User: A tryptophan sits on a strand near the start of my target, a bacterial peptidase A2 domain-containing protein. How does my minibinder meet it?

Target: MFWVRFDPTRPDVRFWARLLSLRGIVWCEMVLDTGSSRTVLDERLLARAGYDLIASPKVTVTTASGRMEAKIVTVRQISALGISADDFPVLAMPLSQPLGIDGLLGLDFLRLRNLFCNFEKGILLTLPFSRNLTHRFALSAQIFAAL

Starting binder: SKYDIALNTPKNILRFVNLAAKEKKKYDKLEKEGKDTSKYAVPMKIIKKIKALLEGLFDEATDLDDDKAAKLADKVMKAVVKLLKKLMKALKAM

A model of the two together, with the target as the first chain:
């Protein structure tokens, strides 16, 4: 089980992810994106982390703003919201700079746990796929959020 | 009294918690306005203890396997229910 506070007054839900590369640890500011099937990282960030974008496979993706070309980069490890995923494929794309986000955490990563979001208190909570744990922690989370 | 709720099921626990949350909202409003909050001193101390126990549960459970996390959650919930009973008495006394 994992939880993080976020600023509920913002138009997006942001949190930090840890990217492990051969050049060390890179911290990424991510936006929660339950509307995307794929996790996206800024291609400049991935290049600085030591991933070879030139050799990476290309793919065409459909976004709300149209069709875009992206590259598939398999990262050594990405960790966020109490989840660590090894050898995890992400889309490498240019993200808007200087608007200050490094990536979008999509359903491919988020579906690895149950996700609870409380906008009144600015709490984001993830729980493993255990019916036993989900039942026990659901009441605890509801009490915490109400008080 | 509206606080006479048996804290023996999740439904009943949440019924009482929602009543306590309404009183906490009144406290928050008085505090924001700089008004006297002395009658809430005991209830708020108990609420802070409940929140601290639940934060500790969430933090400790992050690194536990499922069986250990479930046992910890049960232990913490028993302590929370005891504090909710104390909170109920404190709210009745107001």
């Amino acid at each position: 089980m994992f939880w993080v506070r976020f600023d509920p007054t913002r138009p997006d839900v942001r949190f930090w992810a840890r990217l492990l590369s051969l050049r060390g640890i890179v911290w990424c500011e991510m936006v929660l994106d339950t509307g995307s099937s794929r996790t996206v990282l800024d291609e400049r960030l991935l290049a600085r982390a030591g991933y070879d974008l030139i050799a990476s496979p290309k793919v065409t993706v459909t976004t709300a703003s149209g069709r875009m070309e992206a590259k598939i980069v398999t990262v050594r490890q990405i960790s966020a919201l109490g989840i660590s995923a090894d050898d995890f494929p992400v889309l490498a794309m240019p993200l808007s700079q200087p608007l200050g986000i490094d990536g979008l955490l999509g359903l491919d990563f988020l579906r690895l746990r149950n996700l609870f979001c409380n906008f009144e208190k600015g709490i984001l909570l993830t729980l493993p796929f255990s019916r036993n744990l989900t039942h026990r922690f659901a009441l605890s989370a509801q009490i915490f959020a109400a008080l | 009294s509206k606080y006479d709720i048996a804290l023996n099921t999740p439904k009943n626990i949440l019924r009482f918690v929602n009543l306590a949350a309404k009183e906490k909202k009144k406290y928050d409003k008085l505090e924001k306005e700089g008004k006297d909050t002395s009658k809430y001193a005991v209830p708020m101390k108990i609420i802070k203890k409940i929140k601290a126990l639940l934060e500790g549960l969430f933090d400790e459970a992050t690194d536990l396997d499922d069986d250990k996390a479930a046992k910890l959650a049960d232990k913490v919930m028993k302590a929370v229910v005891k504090l909710l009973k104390k909170l109920m008495k404190a709210l009745k006394a107001m």

Reply: Binder helix 2 lies against that residue, Trp3, and nearby Arg5. All three binder helices touch a largely hydrophobic target helix bearing Phe137, Leu139, Ile143 and Phe144. Structures and binding outcomes here are computed predictions, not measurements.

User: Is the I50F/L54T/D74W candidate predicted to bind worse than the start?

Reply: Yes, worse, and it cannot be placed reliably. Originally, Ile50 and Leu54 in helix 2 cover target Leu147, Ser140, Ile143 and Phe144, while Asp74 in helix 3 pairs with target Arg136. Polar threonine or the lost charge could be responsible, but the mutations cannot be separated.

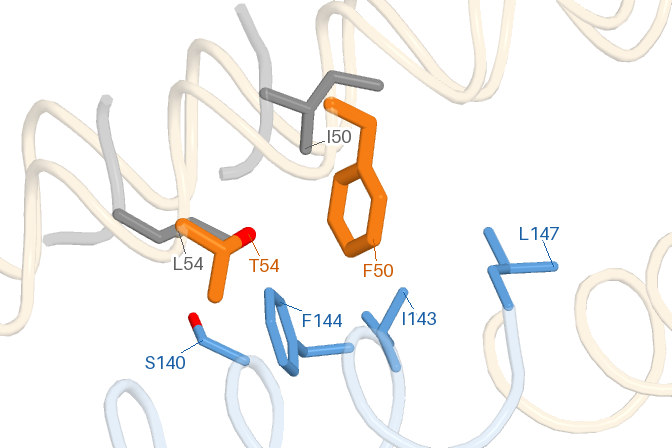
I50F/L54T near Ser140, Ile143, Phe144 and Leu147, with old side chains gray, new ones orange and target residues blue. Only one of the repeated predictions is pictured each time, with dashes for its possible hydrogen bonds; a bond that most other predictions lack is treated as absent in the text.

User: Is K24L/I50R/V80E a stronger binder in the model?

Reply: No, weaker, again with an uncertain placement. Leucine removes a helix 1 charge near target Lys121, but the other mutations put charges where Ile50 meets target Leu147 and Val80, in helix 3, grazes target Ile143. Those nonpolar surfaces probably suit charge poorly.

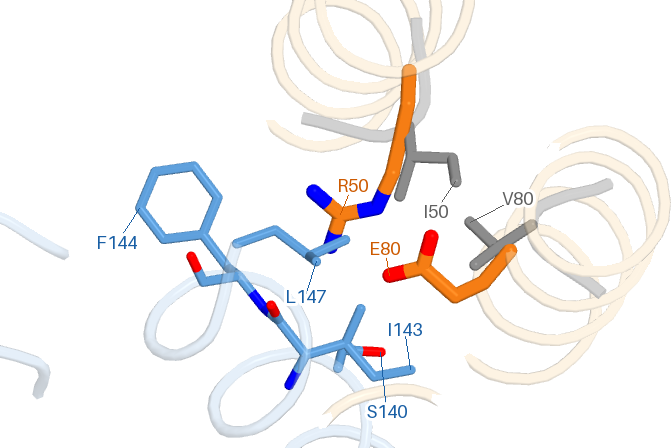
I50R/V80E, overlaid on the earlier pose, near Ile143, Phe144 and Leu147.

User: Should K51M/A73W go into affinity maturation?

Reply: Yes, it is predicted to boost binding and becomes the current lead. Met51 in helix 2 keeps lysine's contacts with target Phe144 and Leu147, without the charge. In helix 3, Ala73 touches only target Phe137, whereas tryptophan also covers Arg136 and Leu139 and hydrogen-bonds to Ser140 and the Arg136 backbone. Either mutation may contribute.

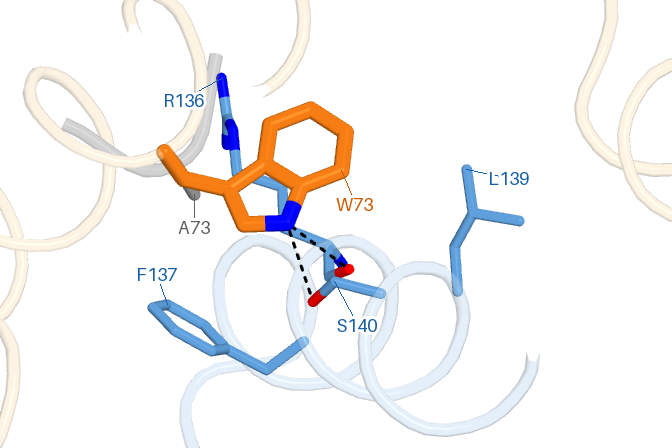
A73W beside target Arg136, Phe137, Leu139 and Ser140.

User: Is W73E expected to bind worse than the current lead?

Reply: Yes, worse. Glutamate gains a salt bridge with target Arg136 but gives up Leu139 and tryptophan's hydrogen bonds. The broad ring seems more valuable here than a charge pair.

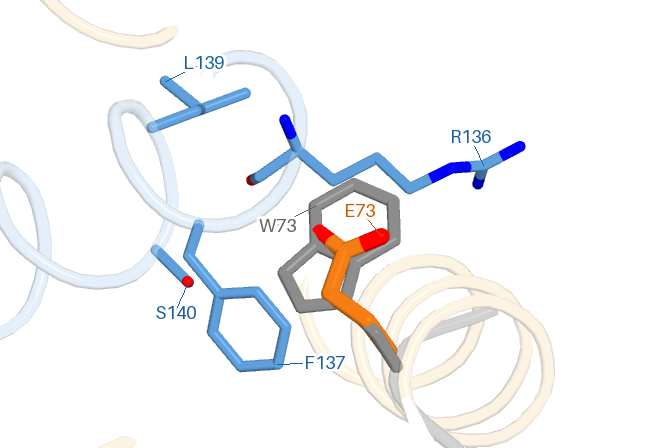
W73E beside target Arg136, Phe137, Leu139 and Ser140.

User: Is D63N a stronger binder?

Reply: No, it is predicted to be equivalent and is left out. Asp63, in the loop after helix 2, makes a backbone hydrogen bond with target Met1, which asparagine only brushes. That bond seems to matter little here.

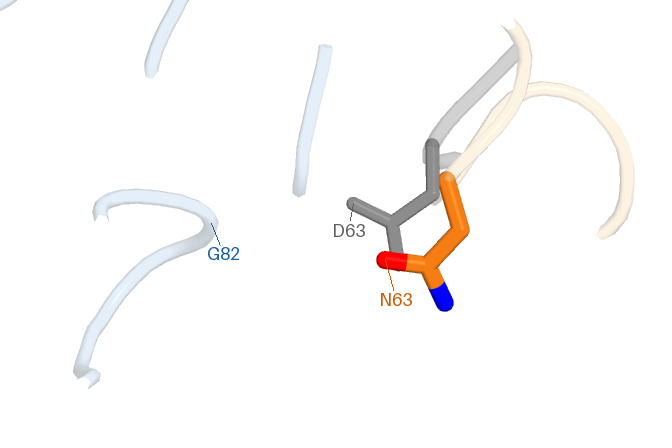
D63N near target Gly82.

User: Should N18F/L54G/A70Q go forward?

Reply: No, predicted binding falls sharply, with no dependable placement. In the current lead, Asn18 in helix 1 skims target Ala146, and Ala70 in helix 3 meets target Arg136. Glycine removes the Leu54 side chain from the hydrophobic patch and may loosen helix 2, making it a plausible but unproven culprit.

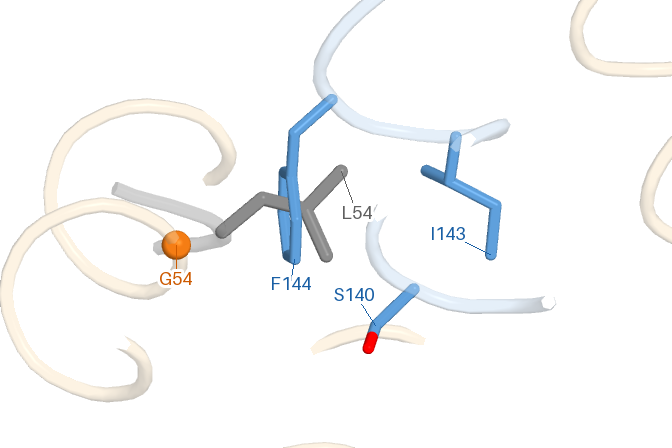
L54G facing target Ser140, Ile143 and Phe144.

User: Does the model expect L54A/A70H to bind worse?

Reply: Yes, worse. His70 adds hydrogen bonds to target Arg136 and reaches Asn132 and Leu133. Ala54, however, keeps only target Phe144, losing Ser140 and Ile143. The thinner packing may outweigh histidine's additions.

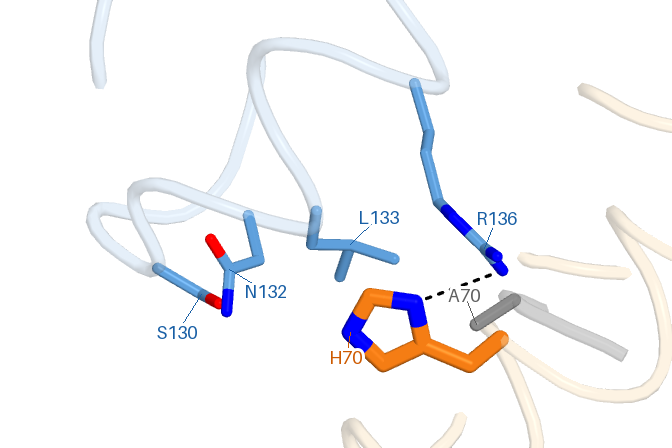
A70H among target Ser130, Asn132, Leu133 and Arg136.

User: Is L14I stronger than the current lead?

Reply: No, equivalent in the prediction, so leucine stays. Both similarly sized side chains reach from helix 1 to target Leu139 and Gln142.

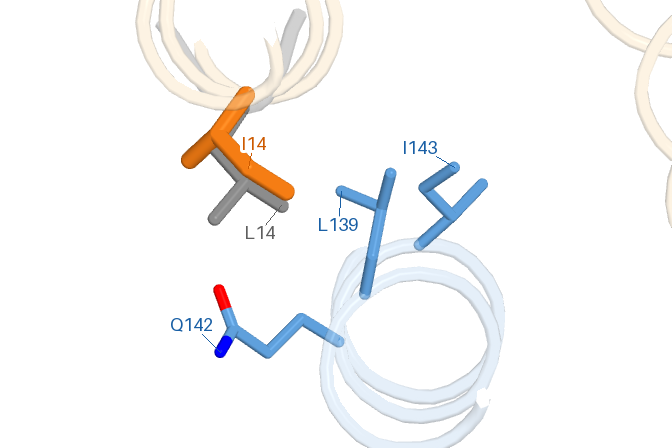
L14I beside target Leu139, Gln142 and Ile143.

User: Should A70I go into maturation?

Reply: It is optional, since predicted binding seems unaffected, and the current lead stands. Isoleucine keeps alanine's contact with target Arg136 and adds Leu133, without evident benefit.

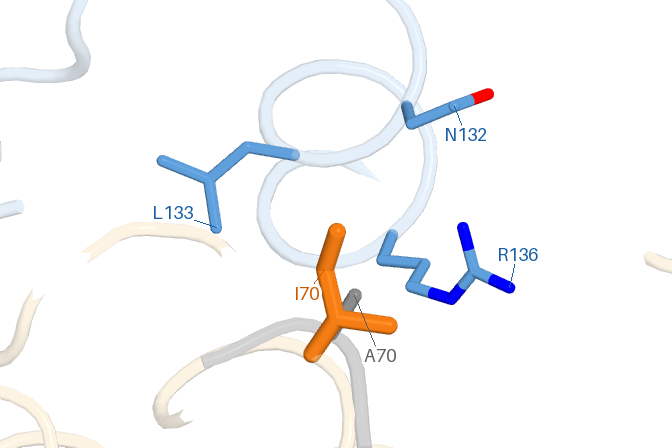
A70I beside target Asn132, Leu133 and Arg136.

User: Is L54I/F58W/D63N predicted to bind worse?

Reply: No, better, and it becomes the current lead. Phe58 in helix 2 already nestles among target Met1, Trp3, Phe137, Ser140, Ala141 and Phe144. Tryptophan extends to Ile123 and Leu125, and its ring NH can hydrogen-bond to Ser140. Ile54 keeps target Ile143 and Phe144 but leaves Ser140, and Asn63 makes no lasting contact. Fuller occupation of the pocket is the likeliest explanation, though Trp58 is not tested alone.

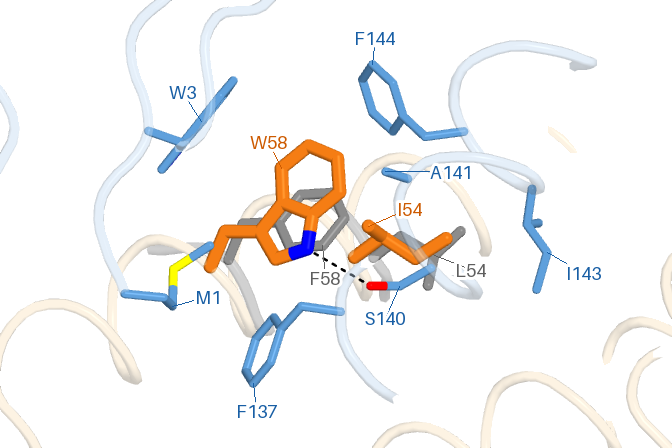
F58W/L54I among target Met1, Trp3, Phe137, Ser140, Ile143 and Phe144.

User: Is M51K/W58F/W73A a stronger binder?

Reply: No, it is predicted to be far weaker. Lys51 keeps its packing and adds a hydrogen bond to the target Leu147 backbone. But Phe58 loses target Ile123, Leu125 and Phe144, Ala73 retains only Phe137, and neither hydrogen-bonds to Ser140. This suggests the tryptophans matter, without showing each one's share.

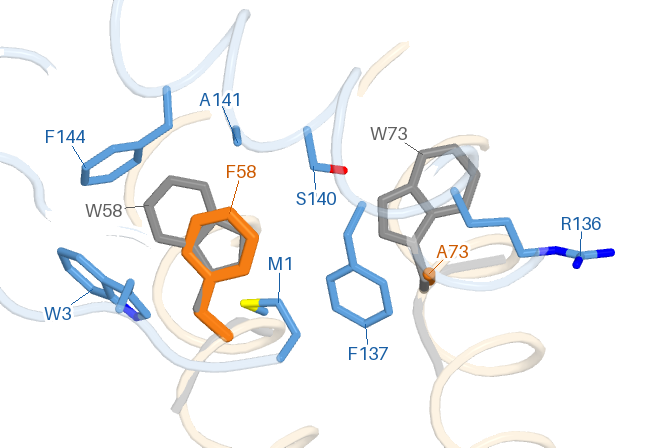
W58F/W73A among target Trp3, Arg136, Phe137, Ser140 and Phe144.

User: Should A70I go into maturation on this background?

Reply: Yes, it boosts predicted binding and joins the current lead. Where alanine meets only target Arg136, isoleucine now covers Asn132 as well as Leu133, and binder Asn63 forms the backbone bond to target Met1. The same mutation is neutral in the earlier design, so its value apparently depends on the surrounding residues.

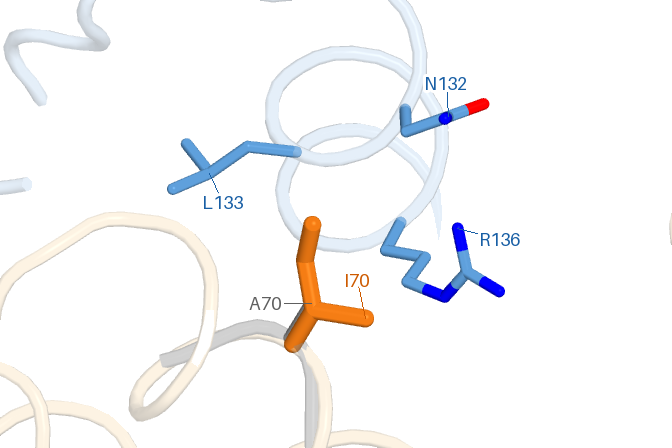
A70I beside target Asn132, Leu133 and Arg136.

User: Is E55Q expected to bind worse?

Reply: Yes, far worse. Glu55 in helix 2 rests on target Trp3 and Phe144 and forms a salt bridge with Arg5. Glutamine keeps only Trp3. As it is similar in size but neutral, the charge appears important.

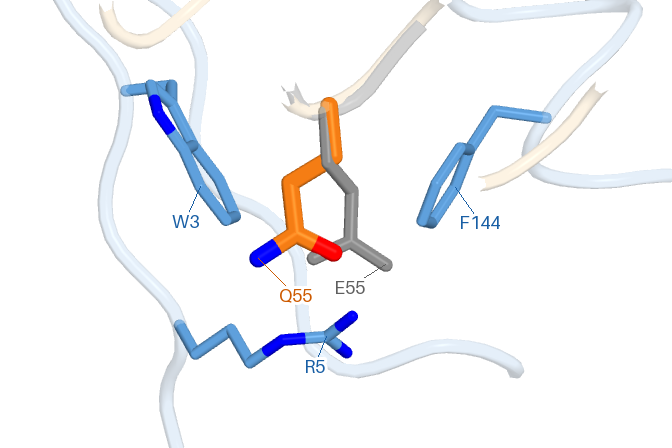
E55Q beside target Trp3, Arg5 and Phe144.

User: Is I50G/A61L a stronger binder?

Reply: No, the prediction is far weaker, with no trustworthy binding geometry. Ile50 now touches the target only lightly, while Ala61, late in helix 2, fits against target Met1 and Phe137. Glycine might destabilize the helix, or leucine might crowd that spot.

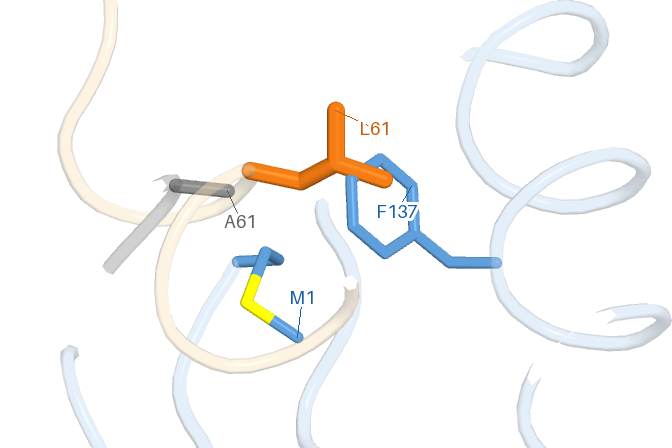
A61L, overlaid on the earlier pose, near target Met1 and Phe137.

User: Should D59L go forward?

Reply: No, it severely undermines predicted binding. Asp59 in helix 2 both leans on and hydrogen-bonds to target Trp3. Leucine cannot form that bond and hardly reaches the ring. Binder Glu55 and Trp58 also lose some packing, suggesting that aspartate steadies its neighbours.

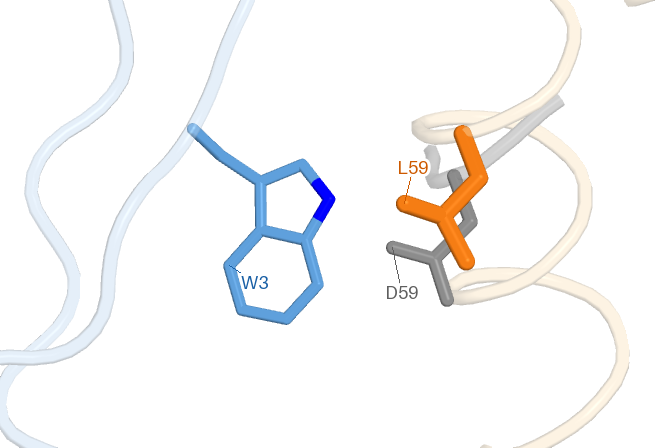
D59L beside target Trp3.

User: Does the model expect E55P to bind worse?

Reply: Yes, far worse. Proline keeps the contacts with target Trp3 and Phe144 but, like glutamine, loses the Arg5 salt bridge, again pointing to charge. It may also strain helix 2.

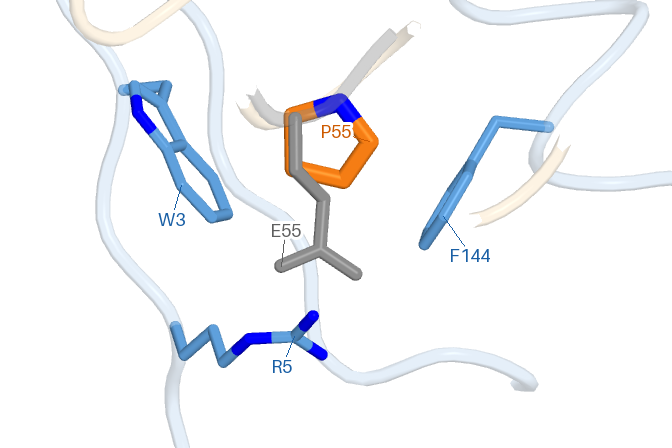
E55P beside target Trp3, Arg5 and Phe144.

User: Is L14R/A20H a stronger binder?

Reply: No, it is predicted to be weaker. In helix 1, Ala20 scarcely reaches target Leu147, whereas histidine rests on it and hydrogen-bonds to the Ala146 backbone. But Arg14 abandons target Leu139 and Gln142, and binder Pro10 and Val17 lose hydrophobic contacts. Those losses probably dominate.

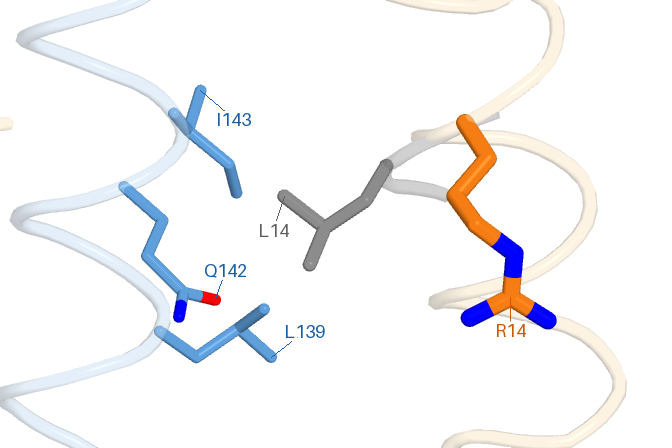
L14R near target Leu139, Gln142 and Ile143.

User: Should D59S go into maturation?

Reply: No, it reduces predicted binding. Serine keeps the hydrogen bond to target Trp3 but not the packing. Its penalty is smaller than leucine's, which suggests that both the bond and aspartate's fit count.

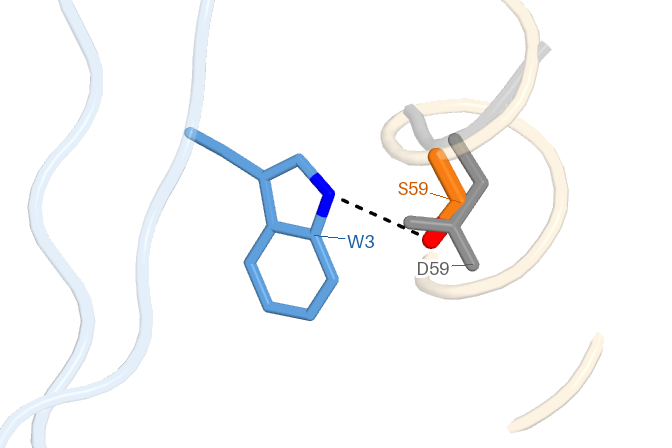
D59S beside target Trp3.

User: Which design is best overall?

Reply: The one carrying K51M/L54I/F58W/D63N/A70I/A73W. Its predicted binding is far better than the start's, and its interface is modelled with confidence.

Final binder: SKYDIALNTPKNILRFVNLAAKEKKKYDKLEKEGKDTSKYAVPMKIIKKIMALIEGLWDEATNLDDDKAIKLWDKVMKAVVKLLKKLMKALKAM

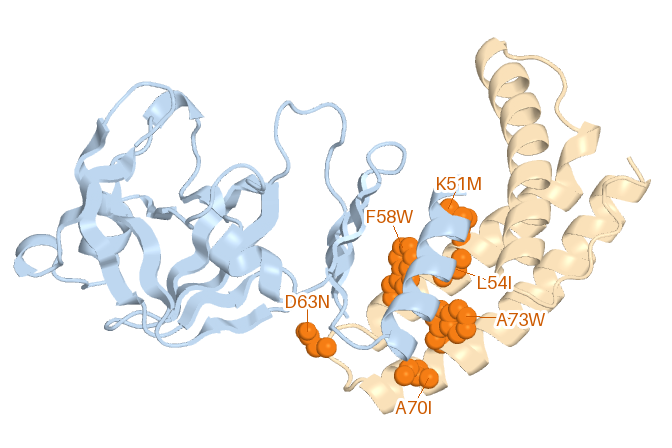
The whole final complex, with the target pale blue, the binder pale orange and side chains that differ from the start as orange spheres.

User: What does this target want from a binder?

Reply: The predictions favor tryptophans at binder positions 58 and 73, one filling the pocket between the target's strands and helix, the other spanning Arg136 to Ser140, and both hydrogen-bonding to Ser140. They also favor Glu55 paired with target Arg5 and Asp59 against target Trp3.

Around these, the preferred designs have leucine or isoleucine at binder positions 14 and 54, methionine at 51 and, once the other mutations are in place, isoleucine at 70. Position 63 tolerates aspartate or asparagine.

Avoid removing the charge at 55, replacing Asp59 with leucine or serine, or swapping Trp73 for glutamate. On the less certain evidence of combined mutations, also avoid shrinking 50 or 54, enlarging 61, and placing charges against the target's hydrophobic helix face.